# Minibinder design against Bacillus subtilis YuzF

Target, the uncharacterized protein YuzF: MVNQGSPQLVSLVDPYVYQTIKKLIGSRFVIQTVRDTVRGRLIDVKPDHITIEGARNSVCLIRIQHMISVTPDYSERV

Starting binder: SLAAGLSEPEARVIRQMLKLLNIKRYLVEKKREDADAREVRANIRAGMRRALRRYPGNRRVRELARLVLQ

In silico complex, binder last:
């Protein structure tokens, strides 16, 4: 039984998403969240959130459970 | 019949499966075949199998898993 107060992933698939995304640090992504869309380079991955570096070295921390979709950005041009 | 069609836990699993599918499609499009890409694909397959074991009666889960597992 896990600790009741410990952070836990939302679904049984979340650990596989974490492991998969972790291997892609350095790649560019488009992340849809419930609130907005974030685009940038994946610079860090933690079990509960990722860090995206955008324009002018801005950074955005995104909780994995709040991400709706995760799409690698195949091109820097649209 | 149910108006929503999905429980919240099922919807969460489907959202995570879609993330894995999009990443698989990225690796295919970029023709990534190195050892890291092989590990990523193995992780994606494992996640699909885990979802399918939990919700084998859900048509969306079966279809998404099939797209990855064949």
């Amino acid at each position: 039984m896990v600790n009741q107060g410990s952070p836990q992933l939302v679904s049984l698939v979340d650990p596989y998403v974490y492991q998969t995304i972790k291997k892609l640090i350095g790649s560019r992504f488009v992340i849809q969240t419930v609130r907005d869309t974030v685009r940038g380079r994946l610079i860090d991955v933690k079990p509960d959130h990722i860090t995206i570096e955008g324009a002018r070295n801005s950074v955005c921390l995104i909780r994995i459970q709040h991400m709706i979709s995760v799409t690698p950005d195949y091109s820097e041009r649209v | 019949s149910l108006a929503a069609g999905l429980s919240e836990p099922e919807a969460r699993v489907i959202r995570q499966m879609l993330k894995l599918l999009n990443i698989k499609r990225y690796l295919v499009e970029k023709k990534r075949e190195d050892a890291d890409a092989r590990e990523v694909r193995a992780n994606i397959r494992a996640g699909m199998r885990r979802a399918l074991r939990r919700y084998p009666g859900n048509r969306r889960v079966r279809e998404l898993a099939r797209l990855v597992l064949q």

All structures and binding outcomes described here were computational predictions, and none was measured.

## Helix 1 at target D14 and M67

The first design made the replacement Q16→Y in helix 1 of the starting binder, the initial baseline. Binder Q16 lay against target V13, D14 and V17 and formed a hydrogen bond with D14. In predicted binding, Q16→Y made the binder far inferior to the baseline. No reliable bound arrangement emerged, possibly because the bulky ring could not fit the glutamine's space or reproduce its hydrogen bond.

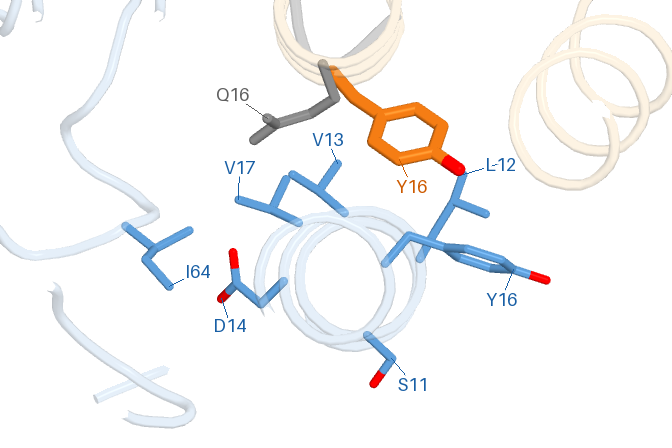
Binder Q16→Y, with the old side chain in gray, the new one in orange, and target residues including V13, D14 and V17 in blue. Only one of the repeated predictions is pictured each time, with dashes for its possible hydrogen bonds; the description keeps to bonds found in a majority of the models.

Q16→K exchanged the same glutamine, the partner of target D14, for a positively charged residue. Introducing it was predicted to lower binding sharply, and the binder again could not be placed with confidence. Although lysine can pair with aspartate, the two results suggested that this site preferred glutamine's size and neutral amide.

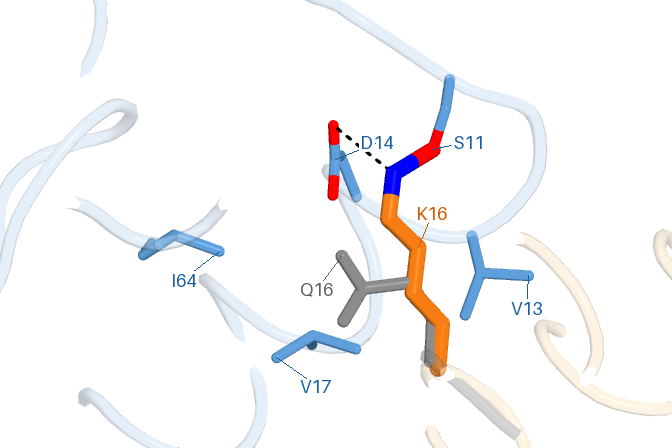
Binder Q16→K beside target V13, D14 and V17.

K19→F replaced a binder lysine that touched target M67 and V70 and donated a hydrogen bond to the M67 backbone. Predicted affinity for this variant went down. Its position on the target was too uncertain to assign contacts, but phenylalanine cannot donate that hydrogen bond, which may have been the cost. The starting binder remained the baseline.

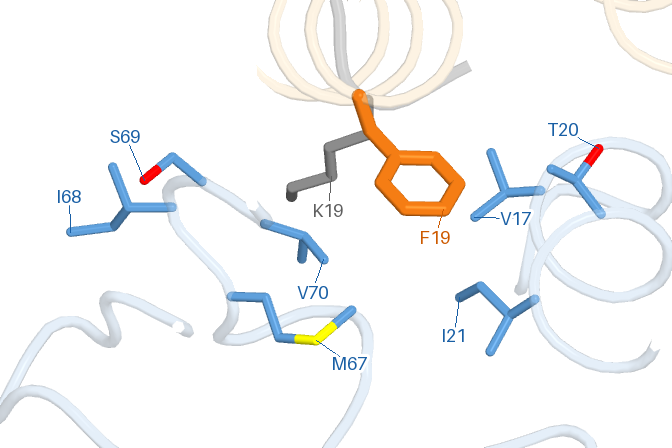
Binder K19→F with target M67, I68, S69 and V70.

## Helix 2 near target L12, and the connecting loop

R50→A shortened a residue in binder helix 2 that rested on target L12 and Y16. In terms of modelled binding, the replacement made the binder superior to the baseline, and it was carried forward. The alanine still touched target Y16, while binder L20 gained contact with target V13 and binder V40 with target T20. Removing a long, charged side chain may have let the helices settle more comfortably against this largely nonpolar patch.

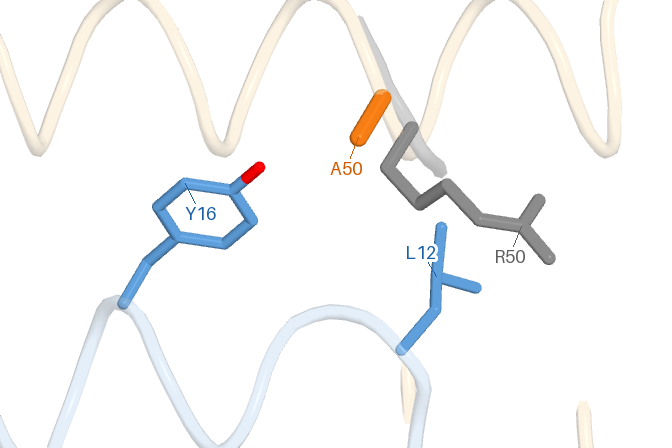
Binder R50→A next to target L12 and Y16.

D34→E added a methylene group to a binder loop residue that had no consistent contact with the target. Introducing it greatly lowered computed binding, and the binder's placement became uncertain. Interface contacts did not explain this. Aspartate often stabilizes turns by hydrogen bonding to nearby backbone, so a disturbed loop was one possibility.

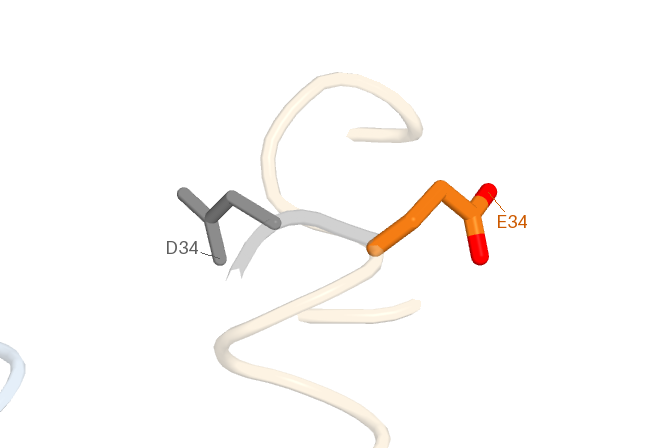
Binder D34→E, with the old binder laid onto the new pose and no target residue near enough to draw.

R54→E reversed the charge of a helix 2 residue that leaned on target L12. Predicted affinity went up, and E54 joined A50 in the baseline. The glutamate touched target S11 and L12 and accepted a hydrogen bond from the L12 backbone. Nearby, binder A50 reached target L12 and binder A51 reached target V13, although some helix 1 packing was lost. The backbone bond and closer seating of helix 2 plausibly helped in this design.

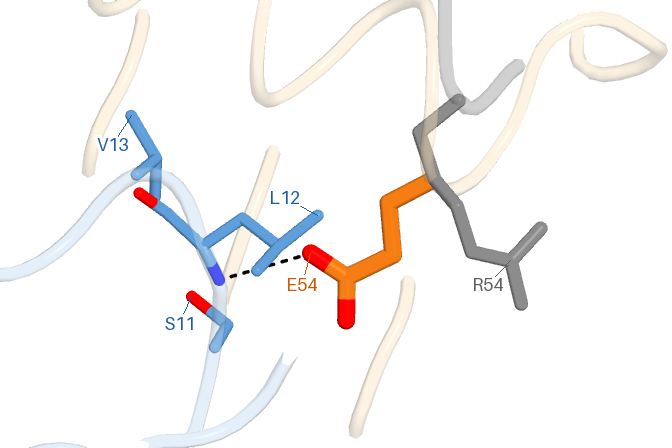
Binder R54→E beside target S11, L12 and V13.

## The target strand at V70 and helix around T20

N22→Q lengthened a helix 1 amide that was hydrogen bonded to the backbone of target V70. For binding the target, the design was predicted to be about on par with the baseline, so N22 stayed. Glutamine preserved the bond and added packing against target S69 and V70, while binder Y26 lost touch with target Y74. Either amide apparently served to engage the strand.

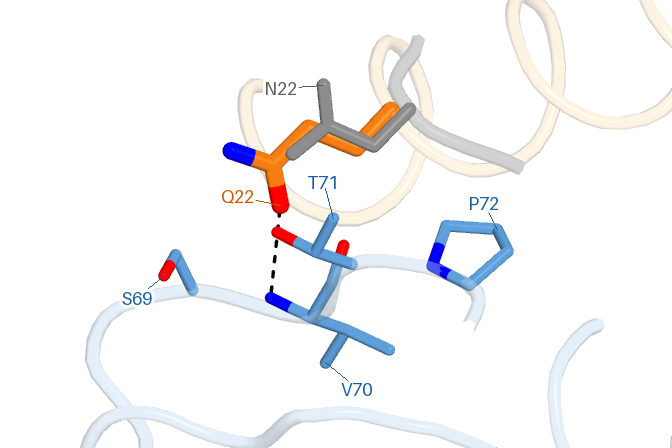
Binder N22→Q alongside target S69, V70, T71 and P72.

D36→I placed a hydrophobic side chain in helix 2 where aspartate had only grazed target K23. Introducing it left predicted binding essentially intact, and it was not adopted. Isoleucine made equally little contact, and small gains and losses appeared elsewhere. The position was probably too peripheral for its charge to matter much.

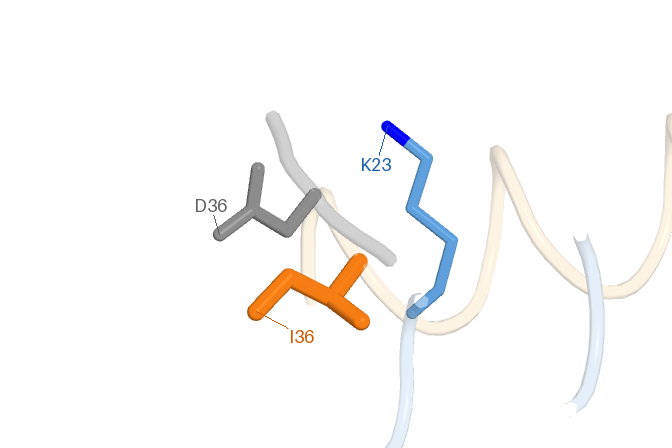
Binder D36→I near target K23.

N43→L changed a helix 2 residue that made only glancing contact with target Y16, Q19 and T20. Predicted affinity rose, and the baseline now carried L43, A50 and E54. Leucine packed against target Q19, although binder K19 lost contact with target V70 and binder Y26 with target Y74. A nonpolar side chain of similar shape likely fitted the target helix better than an amide with no hydrogen bond across the interface.

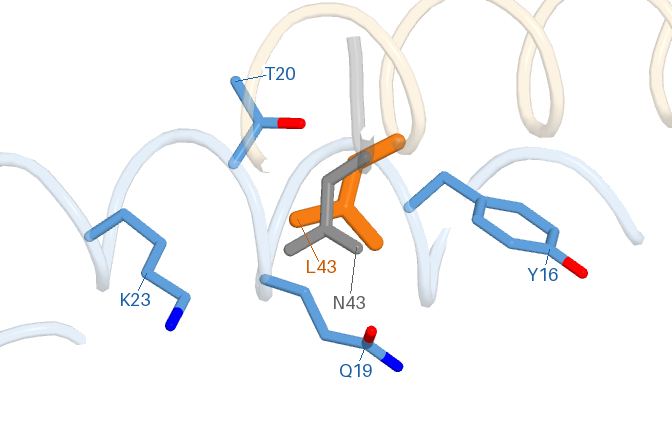
Binder N43→L facing target Y16, Q19, T20 and K23.

I23→Q put a polar residue in helix 1 where isoleucine had packed against target T20. In modelled binding, this left the binder far inferior to the baseline. No dependable complex was found. Burying an unpaired amide is costly, and doing so here may have disrupted either the interface or the packing between the binder's helices.

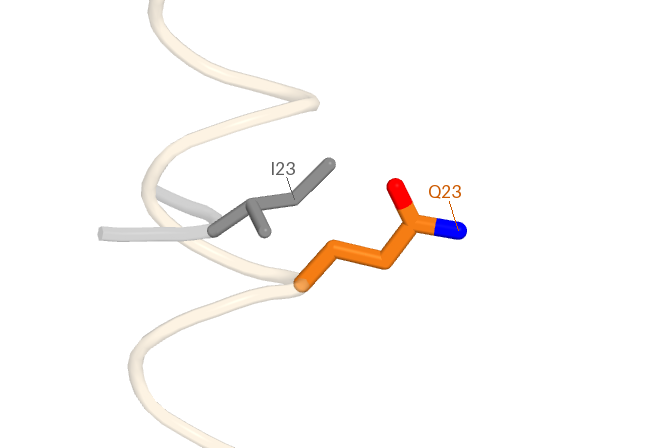
Binder I23→Q, with the old binder overlaid on the new pose and no target residue within drawing range.

## The interface ends at target L12 and P72

E54→Y replaced the binder glutamate that, in the current baseline, touched target S11 and L12 and hydrogen bonded to both. Introducing it probably lowered predicted binding, and E54 was retained. Tyrosine lay against target M1 and L12 without either bond, and binder L20 and I23 both lost contact with target T20. The large ring may have shifted the binder toward the target's N-terminus at the expense of central packing.

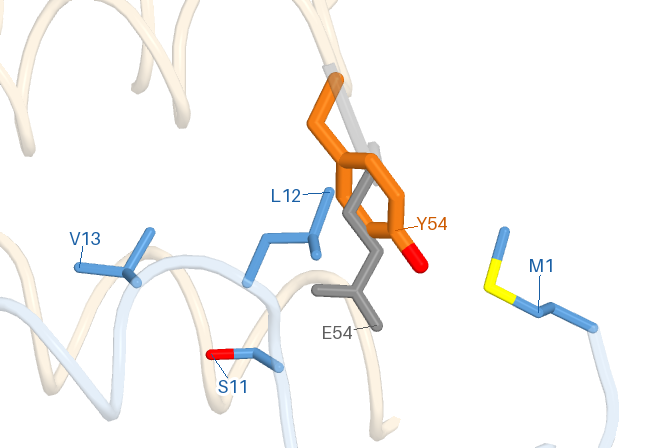
Binder E54→Y with target M1, S11, L12 and V13.

Y26→W enlarged a helix 1 ring nestled among target F29, V70, T71 and P72. Predicted affinity for the variant fell. Tryptophan kept target P72 and reached Y74, but gave up F29, V70 and T71. The fused rings were presumably too broad for the niche that tyrosine had occupied.

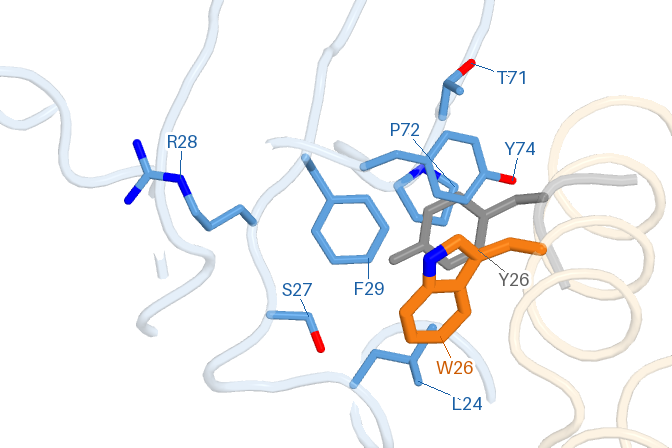
Binder Y26→W among target F29, T71, P72 and Y74.

E54→R restored the original arginine in place of the glutamate bonded to target S11 and L12, this time with binder L43 present. In computed binding, the design was roughly on par with the baseline, which kept E54. Arginine touched only target L12, and binder A50 lost its packing, while binder R12 gained a hydrogen bond to the backbone of target L9. These changes may have offset one another. Glutamate's earlier advantage thus seemed to depend on the surrounding design, and a negative charge did not appear essential.

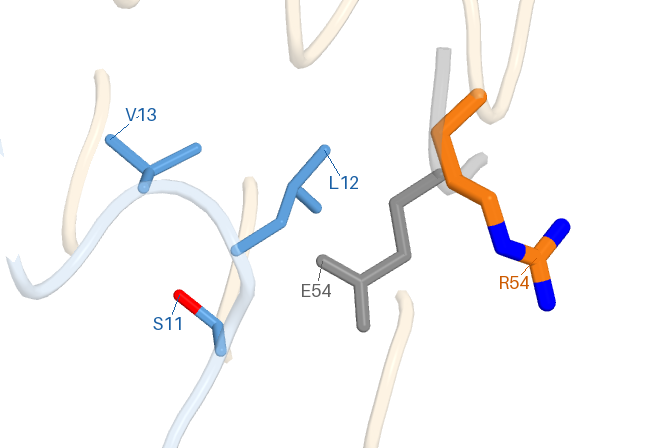
Binder E54→R next to target S11, L12 and V13.

E29→F replaced a helix 1 glutamate that touched target P72 and hydrogen bonded to target Y74. Introducing it was expected to lower binding. Phenylalanine rested against target Y74 but lost both the hydrogen bond and the proline contact. Despite some new contacts elsewhere along helix 1, ring packing was apparently a poor substitute for the polar interaction.

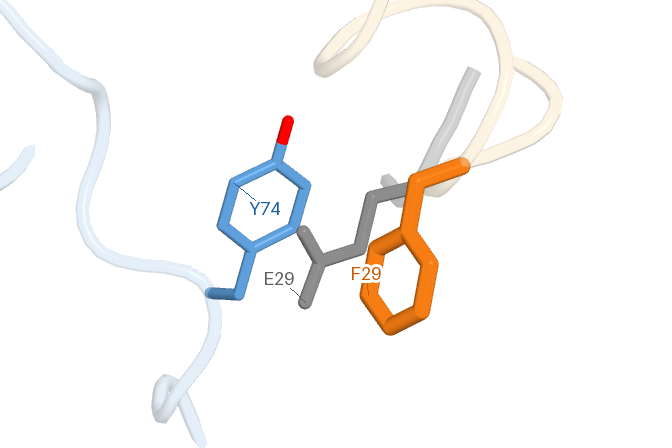
Binder E29→F near target Y74, with the old binder laid onto the new pose.

## The target helices at K23, I64 and V17

E39→D shortened the helix 2 side chain that formed a salt bridge with target K23. Predicted affinity dropped steeply. Aspartate kept the salt bridge, but binder V13 lost contact with target V13, binder K19 with target M67, and binder N22 lost its bond to the target V70 backbone. Holding the charge pair with a shorter side chain may have pulled helix 1 out of position.

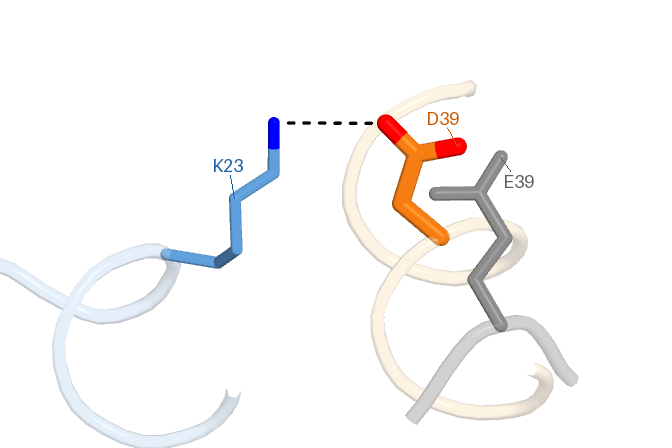
Binder E39→D opposite target K23.

K19→I replaced the binder lysine that now lay along target I64 and M67 and hydrogen bonded to the I64 backbone. In predicted binding, this made the binder inferior to the baseline. Isoleucine touched only target V70, and new hydrogen bonds elsewhere did not make up the difference. As with phenylalanine, the likely problem was the loss of a long, flexible side chain able to donate a bond to the target backbone.

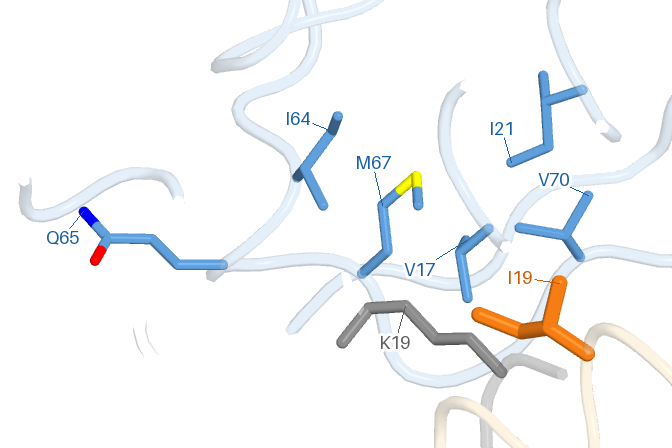
Binder K19→I with target I64, M67 and V70.

L20→I moved the branch point of a helix 1 side chain that sat against target V17 and T20. Introducing it lowered modelled binding severely, leaving no trustworthy placement of the binder. Isoleucine branches closer to the backbone and favors helices less than leucine, so shape probably mattered here in addition to hydrophobicity. L20 was retained.

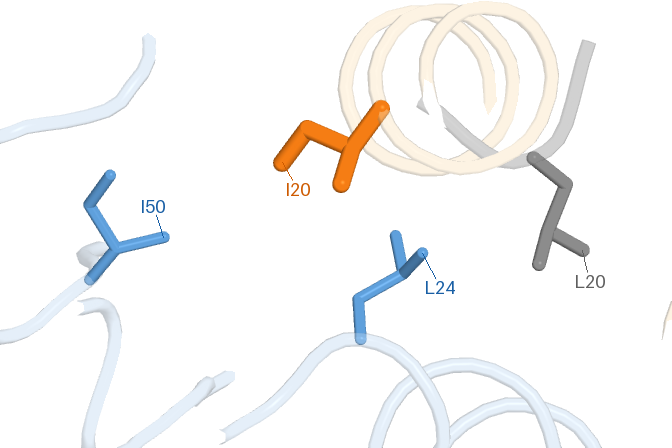
Binder L20→I with target L24 and I50, the old binder overlaid on the new pose.

## The whole interface

The best design combined N43→L, R50→A and R54→E, all in helix 2, and was predicted to bind far better than the starting binder, with a confidently modelled interface.

Final binder: SLAAGLSEPEARVIRQMLKLLNIKRYLVEKKREDADAREVRALIRAGMRAALREYPGNRRVRELARLVLQ

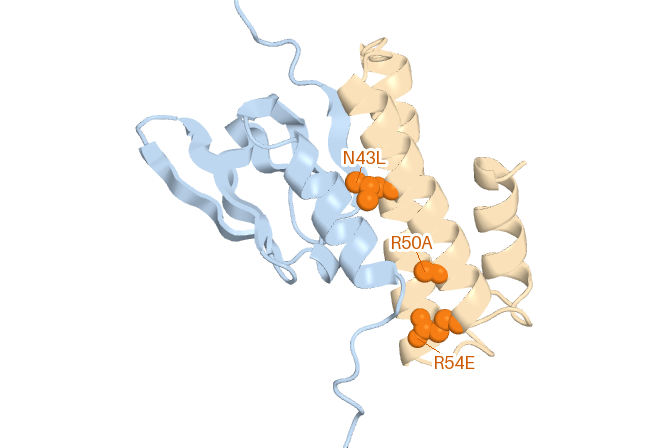
The final complex, with the target in pale blue, the binder in pale orange, and side chains that differ from the start as orange spheres.

The predictions favored a binder whose helix 1 combined closely fitted nonpolar residues with specific hydrogen bonds. Binder L20 and I23 covered the patch at target V17 and T20, and binder Y26 fitted between target F29 and P72. Around them, the preferred binder residues were glutamine at 16 for target D14, lysine at 19 for the backbone near target I64, either amide at 22 for the target V70 backbone, and glutamate at 29 for target Y74.

On helix 2, the predictions favored glutamate's full reach at 39 for target K23, leucine at 43 against target Q19, and a small alanine at 50 over target L12 and Y16. Glutamate at binder position 54 supplied hydrogen bonds to target S11 and L12, although arginine did about as well in the final background.

The models argued against trading hydrogen bonding side chains for aromatic or aliphatic ones at binder positions 16, 19, 29 and probably 54. They also disfavored lysine at 16, a polar amide at 23 and a larger ring at 26. Even the conservative replacements L20→I, E39→D and, in the loop, D34→E carried large predicted penalties, so the favored binder preserved side chain length and branching at those positions as well as chemistry.